Mutating a minibinder against thiopurine S-methyltransferase

A surface that mixes charged side chains, hydrophobic patches and exposed loop backbone poses a chemical problem: a binder must displace water from the greasy parts while compensating the polar groups it buries. The site on thiopurine S-methyltransferase from Pseudomonas putida presented such a mixture to an 88-residue helical minibinder. All structures and binding effects here were computed, and would need experiments to confirm them.

Target sequence: MEPAFWQQRWADNQIGFHQAQVNPYLQTYWPQLQLAPGSRVLVPLCGKSLDLAWLAGQGHRVLGVELSRRAVEDFFREHGLEAEVRQQGAFEVWRSGDVQLWCGDFFALRAEDVADCVGLYDRAAVIALPVQMRARYMQLLSGLLPTSCRGLVVTLDYDQSLLAGPPFSVRDEELRQGFAGWQVEQLEAVEVIEESPKFVQAGASSLLERVYRLSR

Starting binder, the initial running best: SQEEYEELLEEFDEAVVEMSERFDELAEMYEEGEGDPEEILEEVELVYLKFAEQFMLLAFVGFYDQGDMTPEQFELFNSLVSFERNAQ

Predicted structure:
């Protein structure tokens, strides 16, 4: 599938009344990574996110990893795509053009699976995991991805004692520790508590979305 | 849509029963020293990933968040997170 196909679907606003939009931080900051067209991009725990289609529209080869077969099916159905499906190791691989969704356990990824992934987009992935799992997740990414990889990571920061998760609070120091060996640069921190009535009801006075660029 | 949201809720509630049963088996095996504890932890983590992915599907289509969990969903969530935190 050519990048123009994905750009057109984005422009036509394929999303219905209640569906999410492409993440504004992705749109704003992804170009700053300066990844060439044709670059392969890993999107862990991707769900059926519209961000996948946006990244393909930027000319990337997108590798999404998602455990939910329902989410993978929904992605292709909602975009009107037919996917070739085949088993590859621990994964059921769904492919249409420049988008592949690898249906399976993220922790089963091997270095050869992502050896050419020079881009990383983490949104709603690290914050979905409890403490020890997300430490292992970040360690695994560091071990699997090439050193030329650049990434964009979006986190939440709130008083974890007020809400149990998910999504979890992943503070700045934890992210830096988990991606030790990477250059971790905070691009933006946005207070969104006024848009988050359930957090307000729980007594939270702050809910920060933080955006990071990763390189090494 | 509202109909898709309600369908996903029903699927999640049904899956929570199955996930709770699987977790109870794994937790009992772990407490009794039956099997490889590292493999048991990996399977508990897989149960959590399944939970999280269904939760995120609901969040995508219906703005579902952690405050919307049923008591059964929350009990499973808390059990999984507590097990993962307390396992060696």
């Amino acid at each position: 599938m050519e990048p123009a196909f994905w750009q057109q679907r984005w422009a036509d606003n394929q999303i219905g009344f209640h569906q999410a939009q492409v993440n504004p931080y992705l749109q704003t900051y992804w170009p700053q990574l300066q990844l060439a067209p044709g670059s392969r991009v890993l999107v862990p725990l991707c769900g059926k996110s519209l961000d996948l289609a946006w990244l393909a529209g930027q000319g990337h080869r997108v590798l999404g990893v998602e455990l939910s077969r329902r989410a993978v099916e929904d992605f292709f159905r909602e975009h009107g795509l037919e996917a070739e499906v085949r088993q590859q190791g621990a994964f059921e691989v769904w492919r249409s053009g420049d988008v592949q969704l690898w249906c399976g356990d993220f922790f089963a990824l091997r270095a050869e699976d992502v050896a050419d992934c020079v881009g990383l987009y983490d949104r709603a992935a690290v914050i979905a995991l409890p403490v020890q799992m997300r430490a292992r997740y970040m360690q695994l990414l560091s071990g699997l991805l090439p050193t030329s990889c650049r990434g964009l990571v979006v986190t939440l920061d709130y008083d974890q004692s007020l809400l149990a998760g998910p999504p979890f609070s992943v503070r700045d120091e934890e992210l830096r520790q988990g991606f030790a060996g990477w250059q971790v640069e905070q691009l933006e921190a946005v207070e969104v508590i006024e848009e988050s009535p359930k957090f307000v009801q729980a007594g939270a006075s702050s809910l920060l979305e933080r955006v990071y660029r990763l390189s090494r | 849509s509202q109909e898709e949201y309600e369908e996903l809720l029903e699927e999640f509630d049904e899956a929570v029963v199955e996930m709770s049963e699987r977790f109870d088996e794994l937790a009992e095996m772990y407490e009794e020293g039956e099997g490889d504890p590292e493999e048991i932890l990996e399977e508990v983590e897989l149960v959590y990933l399944k939970f999280a992915e269904q939760f995120m599907l609901l969040a995508f289509v219906g703005f579902y968040d952690q405050g919307d969990m049923t008591p059964e969903q929350f009990e499973l969530f808390n059990s999984l997170v507590s097990f993962e935190r307390n396992a060696q």

Trial 1 changed L to W at position 49 and F to Y at position 60, both in helix 2, and predicted binding went down. L49 had rested against target F107 and M133; the larger W49 also reached L45, L67, F106 and L129. Y60 gave up packing on target K48 for hydrogen bonds to S49, D51 and R123. Binder V81 lost target P130, but the contacts offered no clear explanation for the decline.

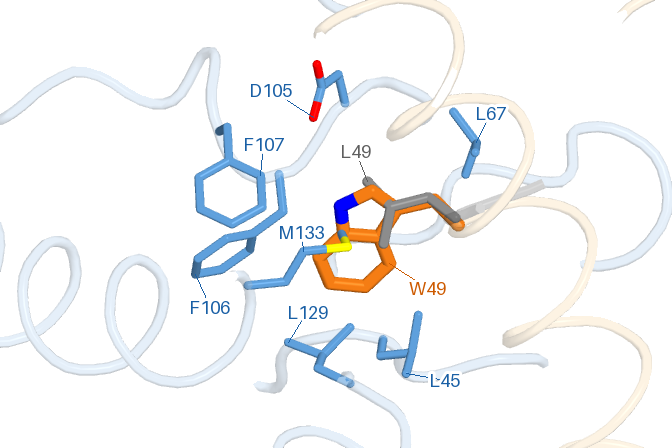
L to W at position 49, with the old side chain gray, the new one orange and target residues, including L67, F107 and M133, blue. Only one of the repeated predictions is pictured each time, with dashes for its possible hydrogen bonds; some don't hold up in repeat predictions, and the text doesn't count them.

In trial 2, the variant with E to Q at position 4 and E to M at position 45 was predicted to bind about as tightly as the running best. In helix 1, Q4 replaced repulsion from target D74 and E78 with hydrogen bonds, but lost a salt bridge to K48. In helix 2, M45 traded a salt bridge with target R136 for packing against it and F107. Gains and losses may have cancelled, and the starting design stayed.

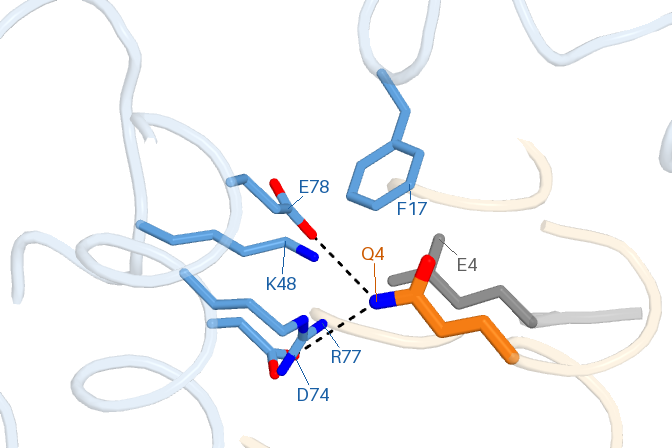
E to Q at position 4, with target K48, D74 and E78.

Computed affinity after trial 3, K to F at position 50 and A to Y at position 87, turned out probably lower. F50 in helix 2 lay against target L67 just as lysine had, and position 87 in helix 3 made no lasting target contact either way. Neither ring found a new partner, and neither was kept.

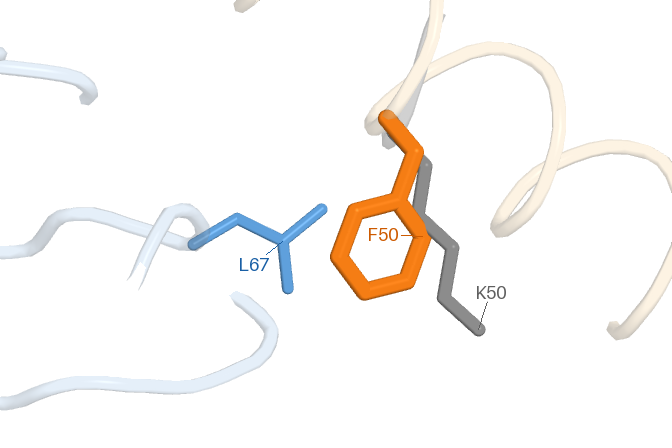
K to F at position 50, beside target L67.

Trial 4 changed E to W at position 45 and Q to L at position 66, and predicted binding went up. W45 surrendered the salt bridge to target R136 and lay against both that arginine and M133, neighbours that suit a broad aromatic ring. In the loop after helix 2, L66 lost a hydrogen bond to the backbone of target G165 but added packing with L163 and P166. Either mutation could have supplied the gain, and both entered the running best.

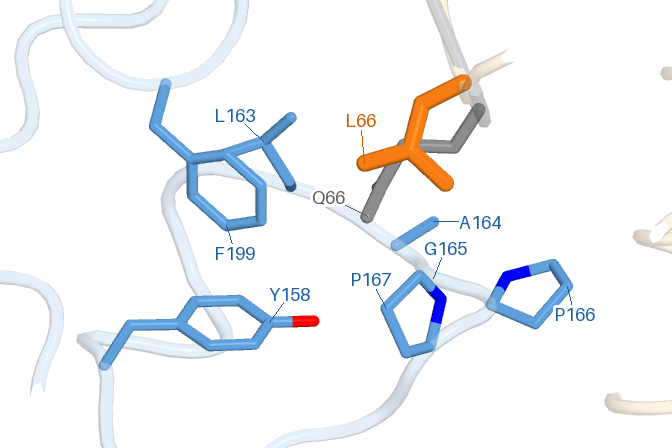
Q to L at position 66, with target L163, G165 and P166.

The trial 5 variant, with E to Q at position 11, F to S at position 63 and D to Y at position 65, was predicted to bind far less tightly. Beforehand, E11 in helix 1 had formed a salt bridge with target R70, while binder loop residues F63 and D65 touched target H18 and K198, respectively. The variant could not be placed reliably on the target, so no new contacts could explain the loss.

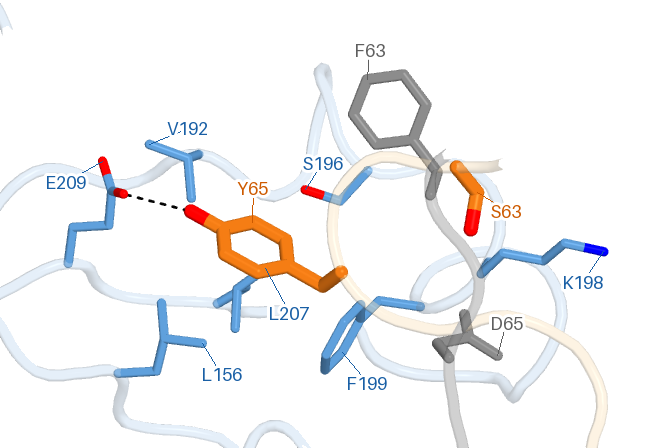
D to Y at position 65 and F to S at position 63, with the old binder laid onto the new pose near target V192, K198 and F199.

Following trial 6, L to F at position 46, Y to F at position 48 and E to Q at position 84, modelled affinity was far lower. In helix 2, F46 retained leucine's contacts with target L67 and D105. F48, lacking the hydroxyl, lost a hydrogen bond to the backbone of target A128, along with packing on L129 and F168. In helix 3, Q84 only grazed target Q132 and M133, where glutamate had made hydrogen bonds. The lost bonds plausibly mattered, though their effects could not be separated.

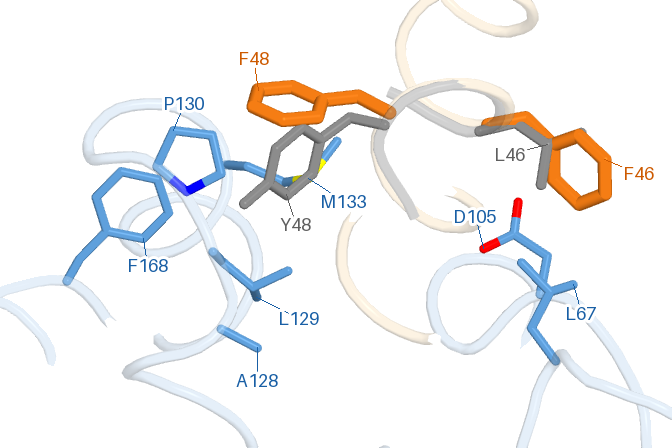
Y to F at position 48 and L to F at position 46, with target L67, D105, A128 and P130.

Trial 7 combined F to E at position 60, V to E at position 61 and F to Y at position 77, and predicted binding fell sharply. E60 lost the ring's packing against target Q19 and K48. Its neighbour E61 gained a salt bridge with target K48 but sat near the like charge of E78. In helix 3, Y77 hydrogen-bonded to the backbone of target A164 and G165 while losing F168. The new polar contacts may not have repaid the cost of shedding water.

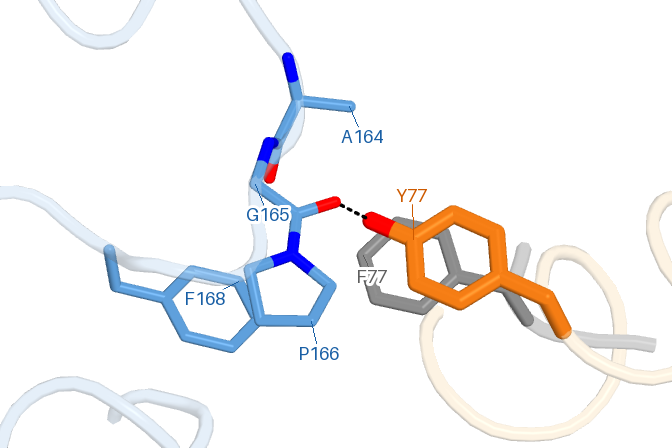
F to Y at position 77, with target A164, G165, P166 and F168.

In trial 8, the complex carrying E to I at position 84 was predicted to be tighter than the running best. Isoleucine gave up the hydrogen bonds to target Q132 and M133 and packed against both instead. The binder shifted, bringing its W45 and L49 onto target F107. A nonpolar side chain apparently suited this methionine-lined patch, perhaps partly through the shift, and I84 was carried forward.

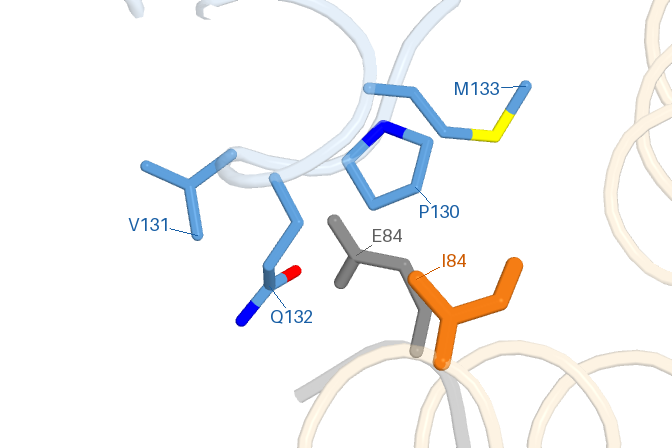
E to I at position 84, with target P130, Q132 and M133.

Predicted affinity after trial 9, F to E at position 60 and F to G at position 63, turned out far lower. E60 converted packing on target R123 into a salt bridge, while G63 lost a faint contact with target Q19. The binder moved, and its L49 left target F107 and M133. Glycine may have loosened the binder's loop, but it was not tested alone.

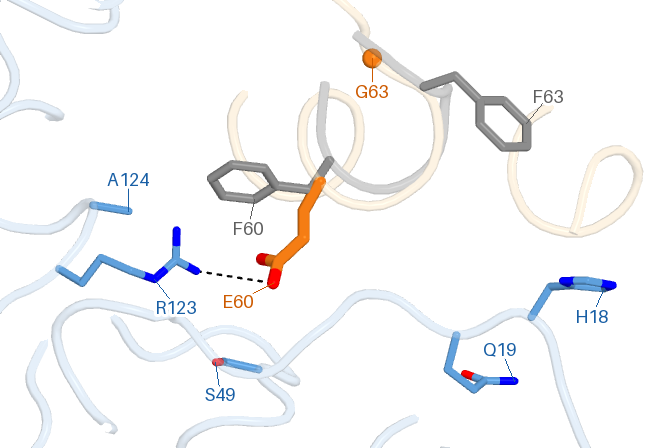
F to E at position 60 and F to G at position 63, with target Q19 and R123.

Trial 10 changed W to E at position 45, M to R at position 56 and L to W at position 66, and predicted binding stayed about level. E45 recovered its salt bridge with target R136 but lost F107 and Q132. In helix 2, R56 left target P166 and P167 to hydrogen-bond with the backbone of L45 and A124. W66 spread across the target's proline-containing loop and reached K198 and F199. These exchanges may have balanced, and none was kept.

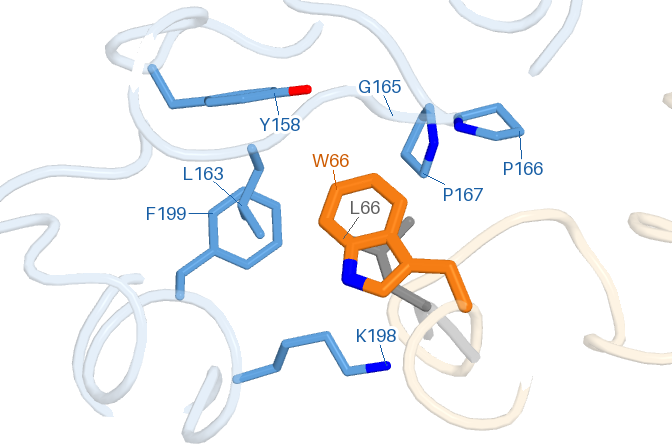
L to W at position 66, with target L163, P166, P167, K198 and F199.

The trial 11 variant, with Y to M at position 48, F to S at position 63 and Q to H at position 88, was computed to bind far less tightly. M48 still touched target P130 and M133, but lost L129 and the hydrogen bond to A128. S63 made no stable contact, and the terminal H88 let go of target Q132. Losing either Y48 or F63 had accompanied large drops before, so both were suspects.

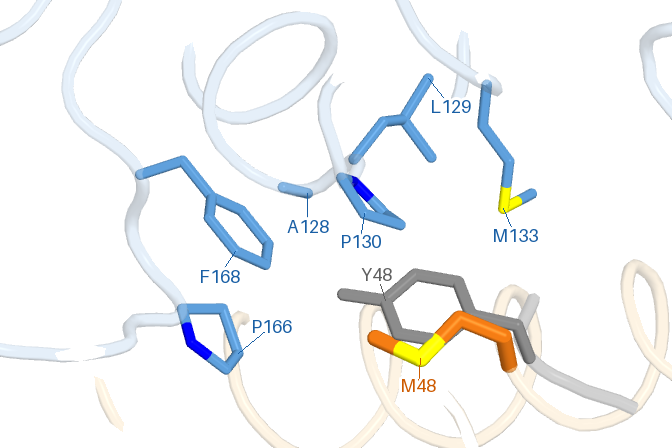
Y to M at position 48, with target A128, L129, P130 and M133.

After trial 12, L to I at position 49, F to Y at position 63 and R to Q at position 85, predicted affinity was essentially unchanged. I49 held target F107 and M133 and added L67. Y63 hydrogen-bonded to target E209 in a shifted pose, and Q85 in helix 3 touched target Q132 as arginine had. These mutations seemed tolerated together, but the running best stood.

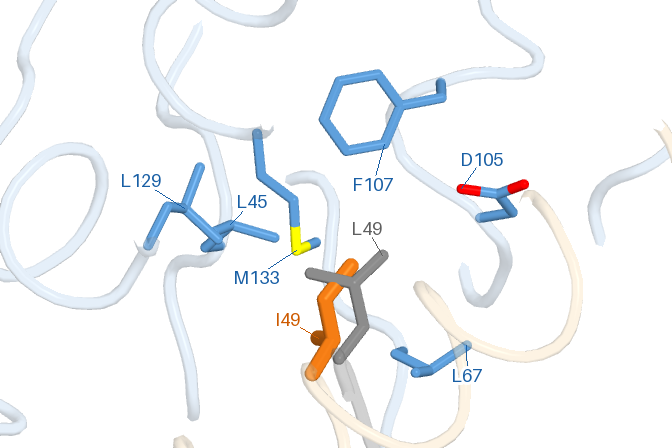
L to I at position 49, with target L67, F107 and M133.

Trial 13 changed R to N at position 85, and modelled binding stayed about the same. N85 still packed against target Q132 and added a hydrogen bond to its backbone, while binder I84 and Q88 lost touch with it. The new bond seemingly only offset those losses, and R85 remained.

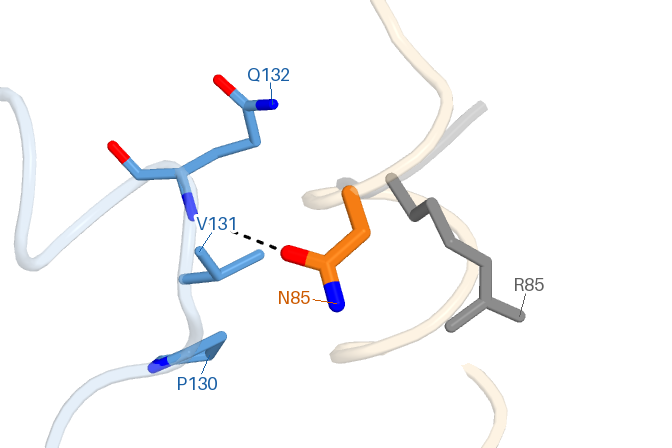
R to N at position 85, with target P130, V131 and Q132.

In trial 14, the variant with E to S at position 53, F to E at position 60 and L to Q at position 66 was predicted to bind more tightly than the running best. E53 in helix 2 had sat near the like charge of target E66; the small, neutral S53 hydrogen-bonded to that glutamate and to the backbone of S68, plausibly relieving repulsion. As the pose shifted, E60 left target R123 to lie along K48 and bond with the S49 backbone. Q66 exchanged packing on target P167 for contact with L163 and hydrogen bonds to the backbone of A164 and G165. All three were kept, with their individual contributions unresolved.

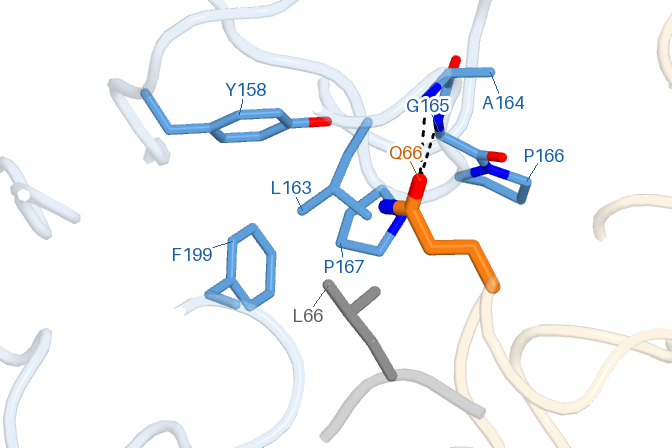
L to Q at position 66, with the old binder laid onto the new pose near target L163, A164 and G165.

That variant was the best overall, with far better predicted binding than the start and a confidently modelled interface. It differed from the start by W45, S53, E60 and I84, since position 66 had returned to glutamine.

Final binder: SQEEYEELLEEFDEAVVEMSERFDELAEMYEEGEGDPEEILEEVWLVYLKFASQFMLLAEVGFYDQGDMTPEQFELFNSLVSFIRNAQ

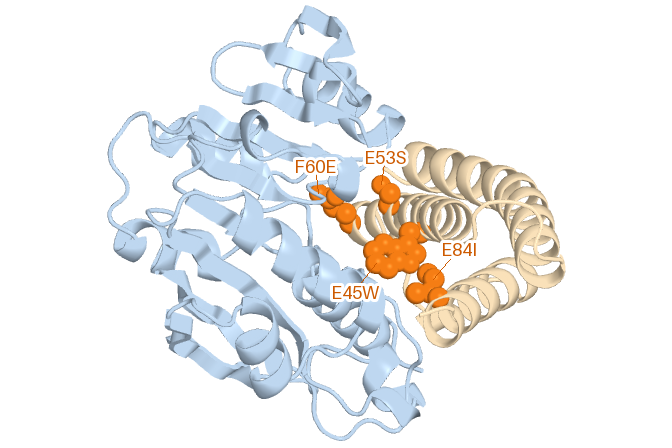
The whole final complex, with the target pale blue, the binder pale orange and side chains that differ from the start as orange spheres.

The predictions favored a hydrophobic face against target F107, P130 and M133, built from binder W45, Y48, an aliphatic residue at 49 and I84, the only improvement isolated by a single mutation. Tyrosine at 48 also supplied a hydroxyl for the target's A128 backbone. Around this face, the preferred design placed small, neutral S53 beside target E66, set F77 and Q66 against the target loop around G165, and offered acidic side chains at 4, 7, 11, 65 and 68 to target K48, R70 and K198.

Binder positions 66 and 85 accepted varied side chains, while glutamate at 60 appeared in two large predicted losses as well as the best design, so its worth could not be judged apart from its companions. The predictions disfavored combinations that replaced Y48 or removed the aromatic ring at 63, and gave no reason to add bulk or hydrogen bonds merely for the sake of more contacts.